# Fitting a two-helix minibinder to the loops of a thioredoxin domain

How can two helices grip a surface made mostly of loops, where greasy side chains, charged arginines and bare backbone lie side by side? Each asks for a different partner, and any polar group that gets buried needs something to replace the water it loses. That was the problem posed by our target, a thioredoxin domain-containing protein from Chloroflexota. All structures and effects on binding here were computed, and none was tested by experiment.

The target, possibly one domain of a larger protein: MDPVITPGDTAPDFSLSDLAGETHHLADERGHVVVLNFWSVVCPWSLRADEDLAELSHEWQPRLTYWLIASNADETIDALRSAAAERSLGVVLRDEEQRLADRYGVITTPQFFVIDAHGLVRYSGALDDVTFRNRTPSRAYLAEAVKSVLEGRPPDPATTPAYGCSLVRFTPVENQFSG

The starting binder, 71 residues long: SKEQRQKLLEENYAMLQEDLAEAQKELKQALRDDKQLGGKNKKQKALIKSYKQAIKMFKSSIKIVKEEMKQ

The predicted pose of the binder on its target:
Amino acid sequence: MDPVITPGDTAPDFSLSDLAGETHHLADERGHVVVLNFWSVVCPWSLRADEDLAELSHEWQPRLTYWLIASNADETIDALRSAAAERSLGVVLRDEEQRLADRYGVITTPQFFVIDAHGLVRYSGALDDVTFRNRTPSRAYLAEAVKSVLEGRPPDPATTPAYGCSLVRFTPVENQFSG
Amino acid sequence: SKEQRQKLLEENYAMLQEDLAEAQKELKQALRDDKQLGGKNKKQKALIKSYKQAIKMFKSSIKIVKEEMKQ
Repeated sequence: MDPVITPGDTAPDFSLSDLAGETHHLADERGHVVVLNFWSVVCPWSLRADEDLAELSHEWQPRLTYWLIASNADETIDALRSAAAERSLGVVLRDEEQRLADRYGVITTPQFFVIDAHGLVRYSGALDDVTFRNRTPSRAYLAEAVKSVLEGRPPDPATTPAYGCSLVRFTPVENQFSG
Repeated sequence: SKEQRQKLLEENYAMLQEDLAEAQKELKQALRDDKQLGGKNKKQKALIKSYKQAIKMFKSSIKIVKEEMKQ
């Protein structure tokens, strides 16, 4: 059974390579807040998040670590590198075979996690309350959650529904053979 | 749990269908507006392009979610 990540859970540990081949370990980030952005090159909702976070994510440094997680099976490393350069993105980690996305229960990009300095998940969800059908923002969920965690307070809300595009994965077609 | 994942997929599917329907309505209106503007307004052309891209992504996401719900 795939786990459901809830606030207060230990963040599933990982080691993933970035686009330059450098390996990053979540466990090395103890003592710092970590923001994960399960992200897509082509999803317009990820693009909007990249644009909205361009200044804020720069201001977060060096107080916290911000990693984009590329989990879509149909995005090539060249596409990832081009998008990262074009959008001046920081560290993009490759989640080949969607193993991290599965462990975090991610089905939608973008989806954000805020992990505190002790390695506990404190927020999971959307950037804000904007959707295609609700275009007027009233809550900046991710920014509020990051501020709360940096100040040692629980985010409110601690979870929100992720909004975006379906994550593309390599899924065995077991029911077609069994069925 | 499988039940929690299935519920999440079903909720996502319903939301995507509503968004697709809204995007199709908005594209239809944007195309009418473009025709009234003579088809030369760059801002209107960019808007039409953005709605077409959104519809493509909603359709792709719906296909993925439908396949995942079979598991």

In the starting model, the binder's first helix ran from target V4 and I107 past Y163 to F132, R133 and R135. Its second helix also met F132, then passed target P44, C165 and S166 on the way to R169. This design was our first lead, and each trial was made from, and compared with, the current lead.

## 1. D19Q

The first edit, D19Q, was predicted to diminish binding greatly. Binder D19, on the first helix, had rested against target F132, R133 and Y163 and hydrogen-bonded to the tyrosine. With glutamine, the binder could not be placed reliably, so there were no new contacts to read. The edit both removed a negative charge beside an arginine and lengthened the side chain, and either might have been responsible.

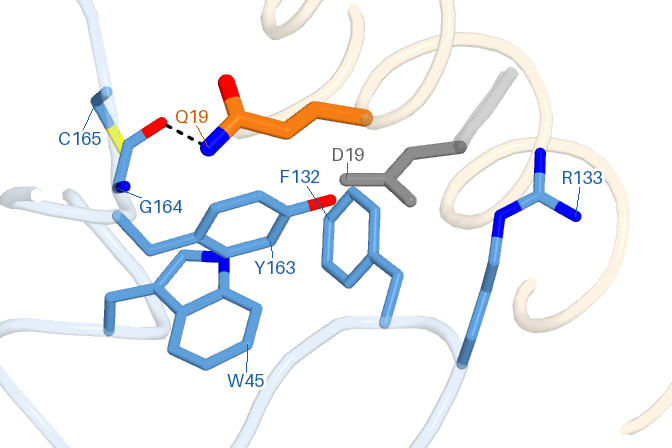
Binder edit D19Q, with the old side chain in gray, the new one in orange, and target W45, F132, R133, Y163, G164 and C165 in blue. These views use one predicted model apiece and draw its polar contacts as dashes; the discussion ignores those that don't recur across predictions.

## 2. E18R and E26A

With E18R and E26A together, the modelled interface deteriorated sharply. These first-helix glutamates had formed salt bridges, E18 with target R133 and E26 with target R135. Reversing one charge and deleting the other plausibly spoiled the match to both arginines, but no dependable arrangement emerged, and the two effects could not be separated.

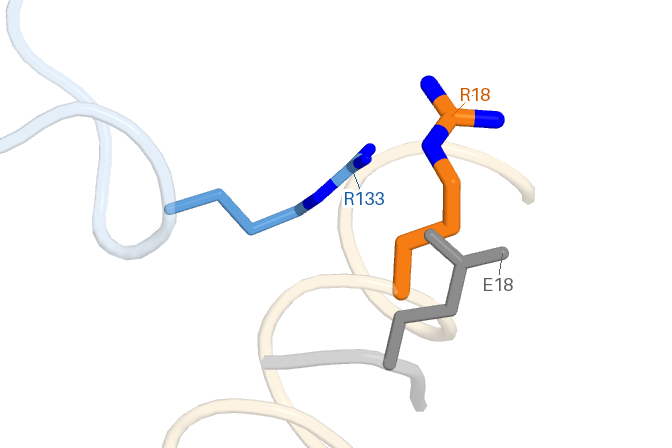
Binder edit E18R beside target R133.

## 3. E18S and I64V

The calculation disfavored the pair E18S and I64V. Binder S18 hydrogen-bonded to target R133 in place of the salt bridge. On the second helix, V64 kept the contact with target S166 and also touched I107. Elsewhere, binder R5 gained a hydrogen bond to the backbone of target G105, and binder L8 met target P161. The lost charge pair may have outweighed these gains, although the smaller valine could also have contributed.

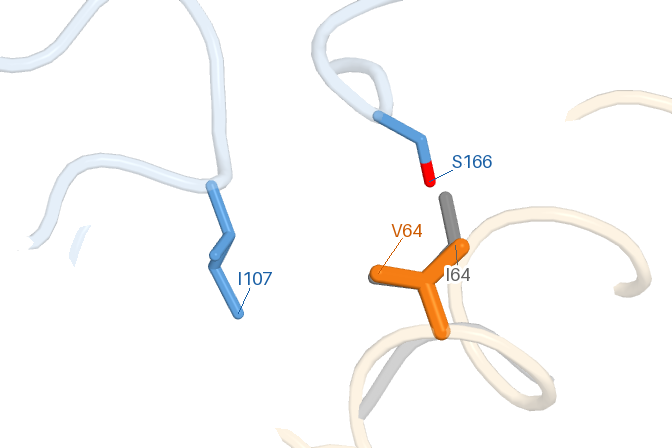
Binder edit I64V with target I107 and S166, the old binder superimposed on the new pose.

## 4. K70Y

K70Y was computed to be strongly unfavorable. Binder K70, at the end of the second helix, had made no persistent contact with the target, yet the variant had no trustworthy binding geometry. The contacts did not explain this result.

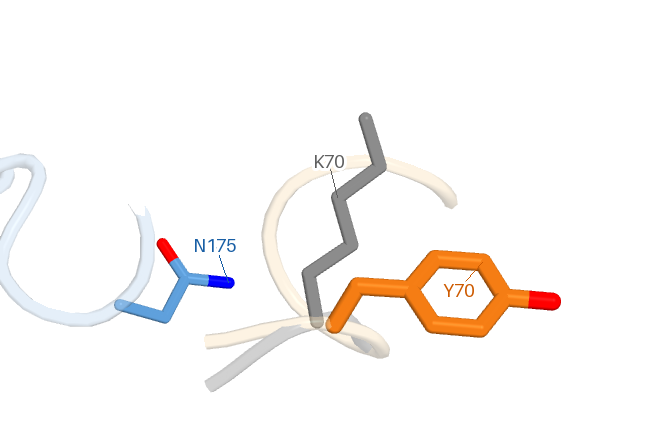
Binder edit K70Y with target N175, the variant overlaid on the earlier design's pose.

## 5. D19N

D19N was predicted to destabilize the complex severely, and the binder's placement became uncertain. Asparagine is nearly the size of aspartate and could in principle still hydrogen-bond to target Y163, but it is neutral. Since both amides had now fared badly here, the likelier explanation was the missing charge near target R133, more than side-chain length.

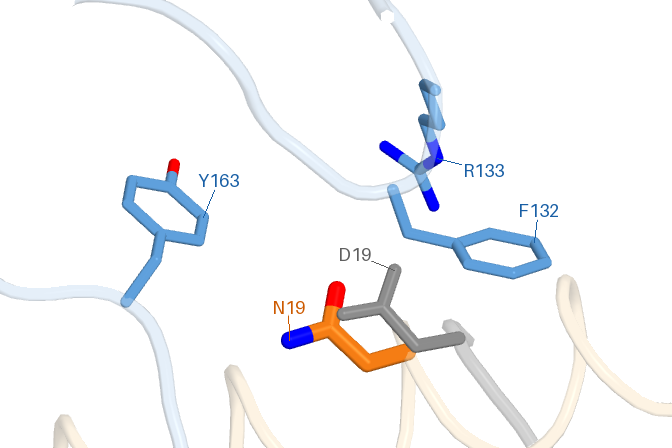
Binder edit D19N among target F132, R133 and Y163.

## 6. S61T and E68D

Two second-helix edits, S61T and E68D, were heavily disfavored by the calculation. Binder S61 had made hydrogen bonds with target S166, involving the backbone of each, and binder E68 had formed a salt bridge with target R169. The model offered no convincing complex for the variant. Threonine's extra methyl group may have crowded a close approach, or the shorter aspartate may have fallen short of the arginine.

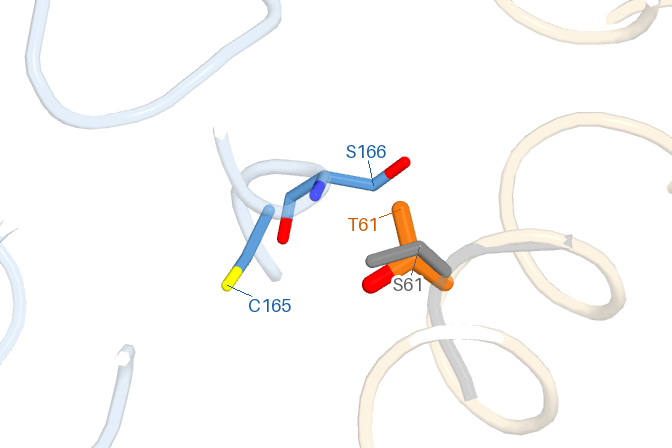
Binder edit S61T with target C165 and S166, the variant overlaid on the earlier design's pose.

## 7. R5E and A23I

Combining R5E with A23I was predicted to diminish binding drastically. Binder R5 had sat near the like charge of target R169, so an acid there might have eased repulsion. Binder A23, however, had lain directly against target F132, where a branched isoleucine might not fit. With both edits made at once and no reliable structure, crowding remained only a suspicion.

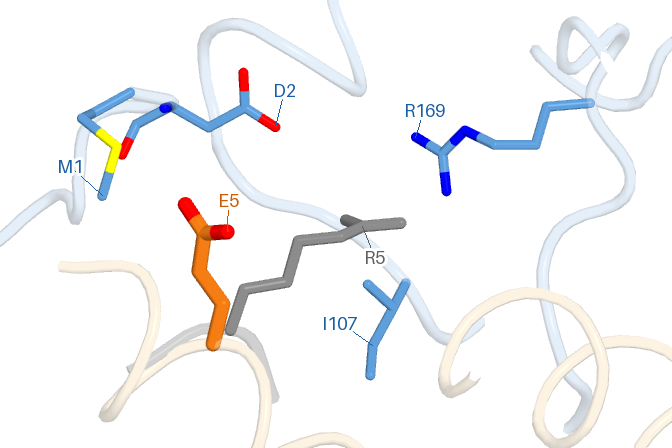
Binder edit R5E with target M1, D2, I107 and R169, the variant placed on the earlier design's pose.

## 8. E26W and Q71S

The modelled interface deteriorated with E26W and Q71S. Binder E26 had touched target F132 and paired with R135. The tryptophan spread across target W45, T131, F132, R135 and Y163, hydrogen-bonding to the last, and the binder shifted. Binder position 71 had no lasting target contact either way. The broader footprint apparently did not repay the lost salt bridge or the repositioning.

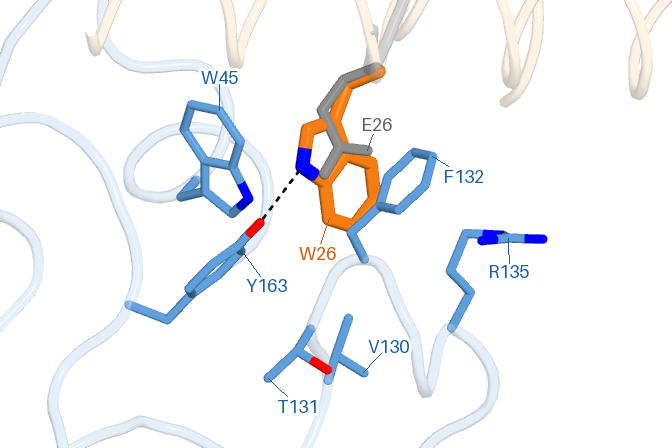
Binder edit E26W with target W45, V130, T131, F132, R135 and Y163, the old binder superimposed on the new pose.

## 9. A23M

On its own, A23M was computed to be highly unfavorable. Alanine's methyl group had nestled against target F132, whereas methionine left the binder without a well-defined position. Together with the isoleucine of trial 7, this suggested that the phenylalanine ring needed the room left by a small side chain.

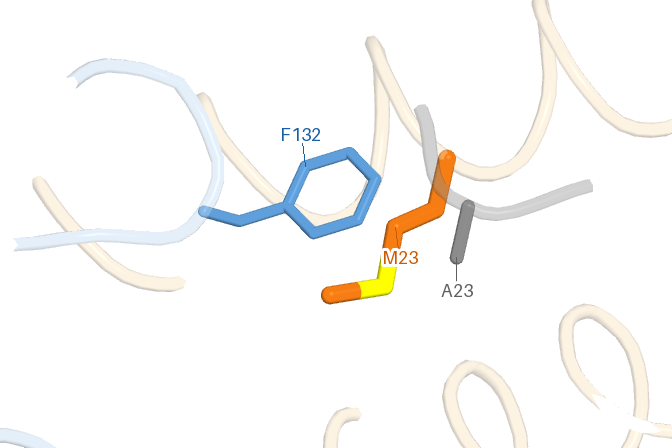
Binder edit A23M next to target F132.

## 10. E26N

The calculation strongly disfavored E26N. A shorter, neutral asparagine could not reproduce the glutamate's salt bridge to target R135, and no credible docking was found. Every variant lacking this acid had fallen behind, which pointed to a role for its charge in the starting design. Tryptophan's extra contacts may have cushioned the loss in trial 8.

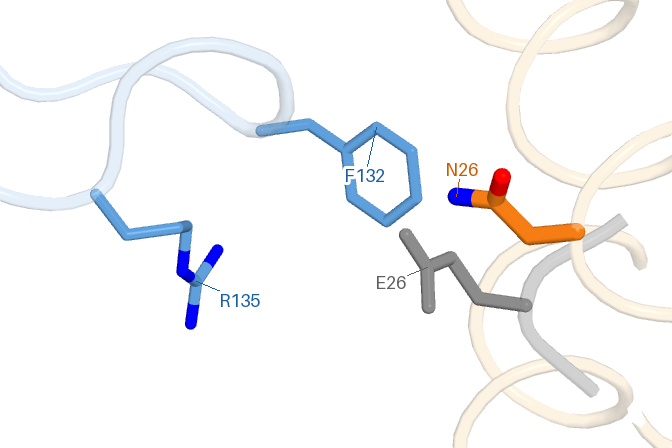
Binder edit E26N with target F132 and R135.

## 11. M15E and S61N

Together, M15E and S61N were predicted to boost binding. Binder M15 had leaned on target Y163; the glutamate instead formed a salt bridge with target R133, and binder D19 gained one to the same arginine. On the second helix, N61 kept a backbone hydrogen bond to target S166 and extended its packing to C165. Better charge pairing, a fuller fit against the loop, or both could have helped. Both edits were carried forward into the current lead.

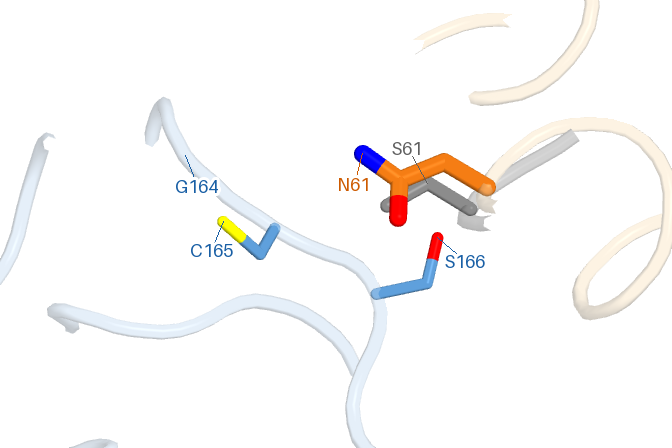
Binder edit S61N alongside target G164, C165 and S166.

## 12. L9I

L9I was predicted to destabilize the complex. Leucine on the binder's first helix had packed against target I107, which isoleucine only grazed. The two are isomers, but isoleucine branches nearer the backbone, and that probably drew its bulk away from its partner.

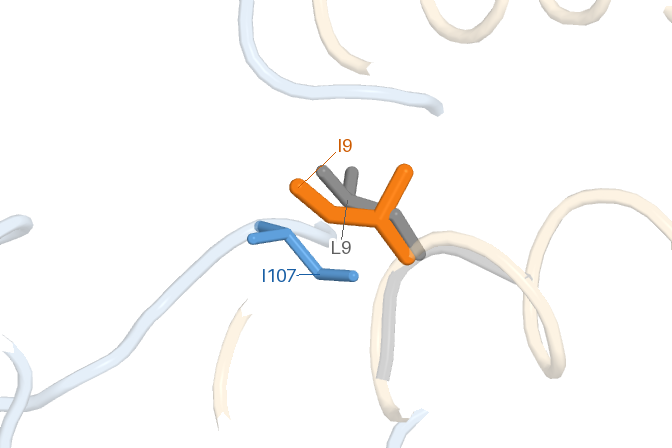
Binder edit L9I opposite target I107.

## 13. N12Q and E18D

With N12Q and E18D, predicted binding was essentially unchanged. Binder N12 had touched target I107, while glutamine hydrogen-bonded to target T108 and the backbone of A162. Binder D18 touched target R133 but lost the salt bridge. The binder also moved: its R5 left target R169 for V4 and G105, and its L8 and L9 came off I107. Gains and losses seemed to cancel, and neither edit was kept.

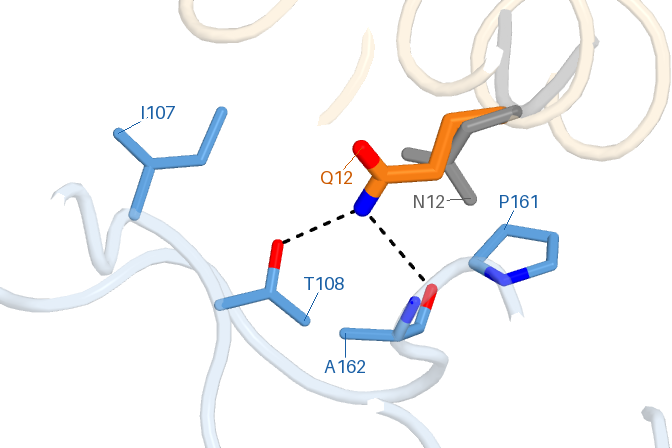
Binder edit N12Q with target I107, T108, P161 and A162, the old binder superimposed on the new pose.

## 14. M57E

M57E was computed to be unfavorable. In the current lead, this second-helix methionine lay against target P44 and W45. Glutamate retained only P44, and although binder N61 gained a hydrogen bond to the backbone of target S166, binder L8 lost target I107. A carboxylate was presumably a poor partner for the largely nonpolar rings of proline and tryptophan.

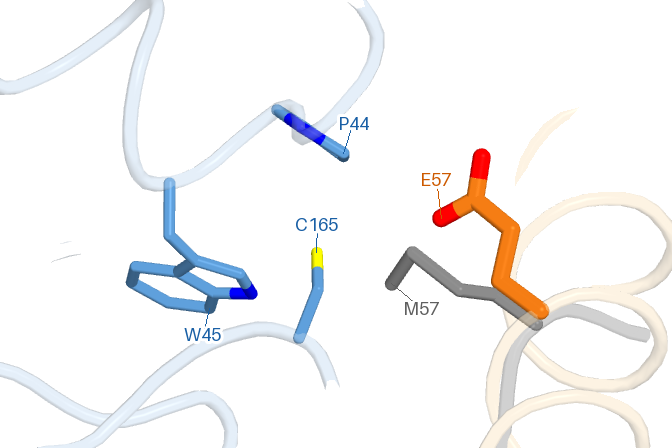
Binder edit M57E near target P44, W45 and C165.

## 15. N12H

The modelled interface improved with N12H. Where asparagine had touched target I107, histidine settled against T108 and S166 and hydrogen-bonded to the serine. Binder E15 also gained contact with target Y163, binder D19 with target F132, and binder N61 a hydrogen bond to the S166 backbone. The imidazole ring, offering both a flat surface and polar nitrogens, may have suited this polar patch and let both helices hold S166. The edit joined M15E and S61N in the current lead.

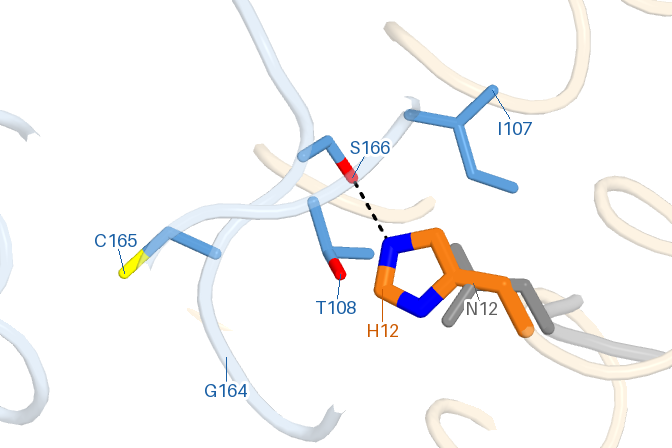
Binder edit N12H with target I107, T108, G164, C165 and S166.

## 16. D19M and F58L

D19M with F58L was predicted to diminish binding by a wide margin. Binder D19 had been pairing with target R133, hydrogen-bonding to Y163 and touching F132, which binder F58 met from the second helix. No secure placement survived. Losing the carboxylate could have sufficed, judging from trials 1 and 5, so the cost of losing the aromatic ring stayed unknown.

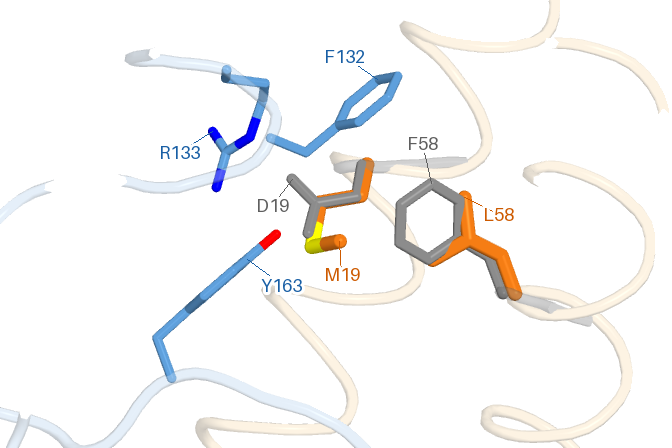
Binder edits D19M and F58L with target F132, R133 and Y163, the variant overlaid on the earlier design's pose.

## 17. E22R

E22R was strongly disfavored by the calculation. This first-helix glutamate had lain against target F132 and R133, and with arginine the model could not settle on a complex. Although E22 had made no salt bridge, a positive charge there probably repelled R133, and the added bulk may have crowded F132.

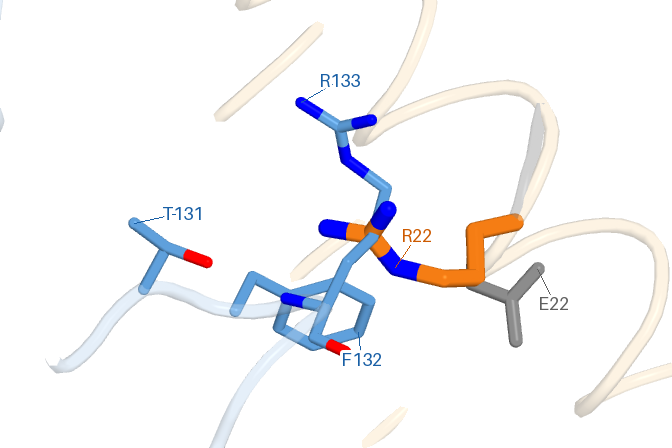
Binder edit E22R with target T131, F132 and R133, the variant placed on the earlier design's pose.

## What the predictions favored

The best design came from trial 15 and carried N12H, M15E and S61N. It was predicted to bind far better than the start, with a confidently modelled interface.

Its sequence: SKEQRQKLLEEHYAELQEDLAEAQKELKQALRDDKQLGGKNKKQKALIKSYKQAIKMFKSNIKIVKEEMKQ

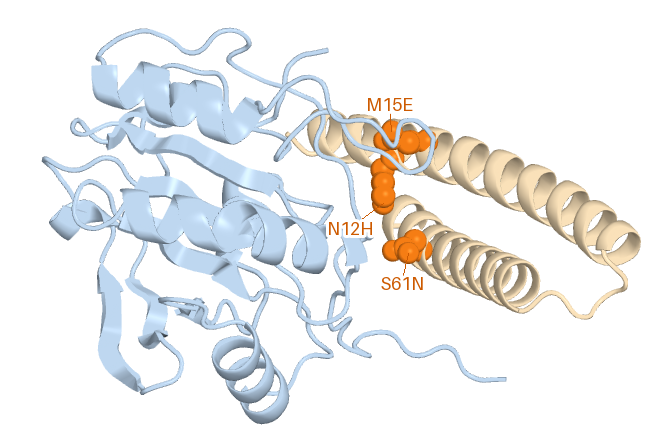
The final complex, with the target in pale blue, the binder in pale orange and the side chains changed from the start as orange spheres.

So what did this target want? First, the predictions favored an acidic face toward target R133, built from binder E15, E18, D19 and E22. The evidence was clearest for D19, which also hydrogen-bonded to target Y163 and could not be replaced even by asparagine. Glutamate was preferred at binder position 26 in the starting design too, although its salt bridge was absent from the final model.

Second, they favored nonpolar side chains of well-matched shape. Target F132 lay against a small binder A23 and the aromatic Y51 and F58, though neither ring was tested alone. Binder L8 and L9 covered target I107, and binder M57 covered target P44.

Third, they favored hydrogen-bonding partners for target S166 from both helices: histidine at binder position 12 and asparagine at 61, the latter tested only together with M15E. Farther along, binder E68 kept its salt bridge to target R169.

The changes to avoid, by these calculations, were neutralizing or reversing the binder's acids near target R133 and R135, enlarging binder A23, branching the side chain earlier at binder position 9, and putting an acid at binder position 57.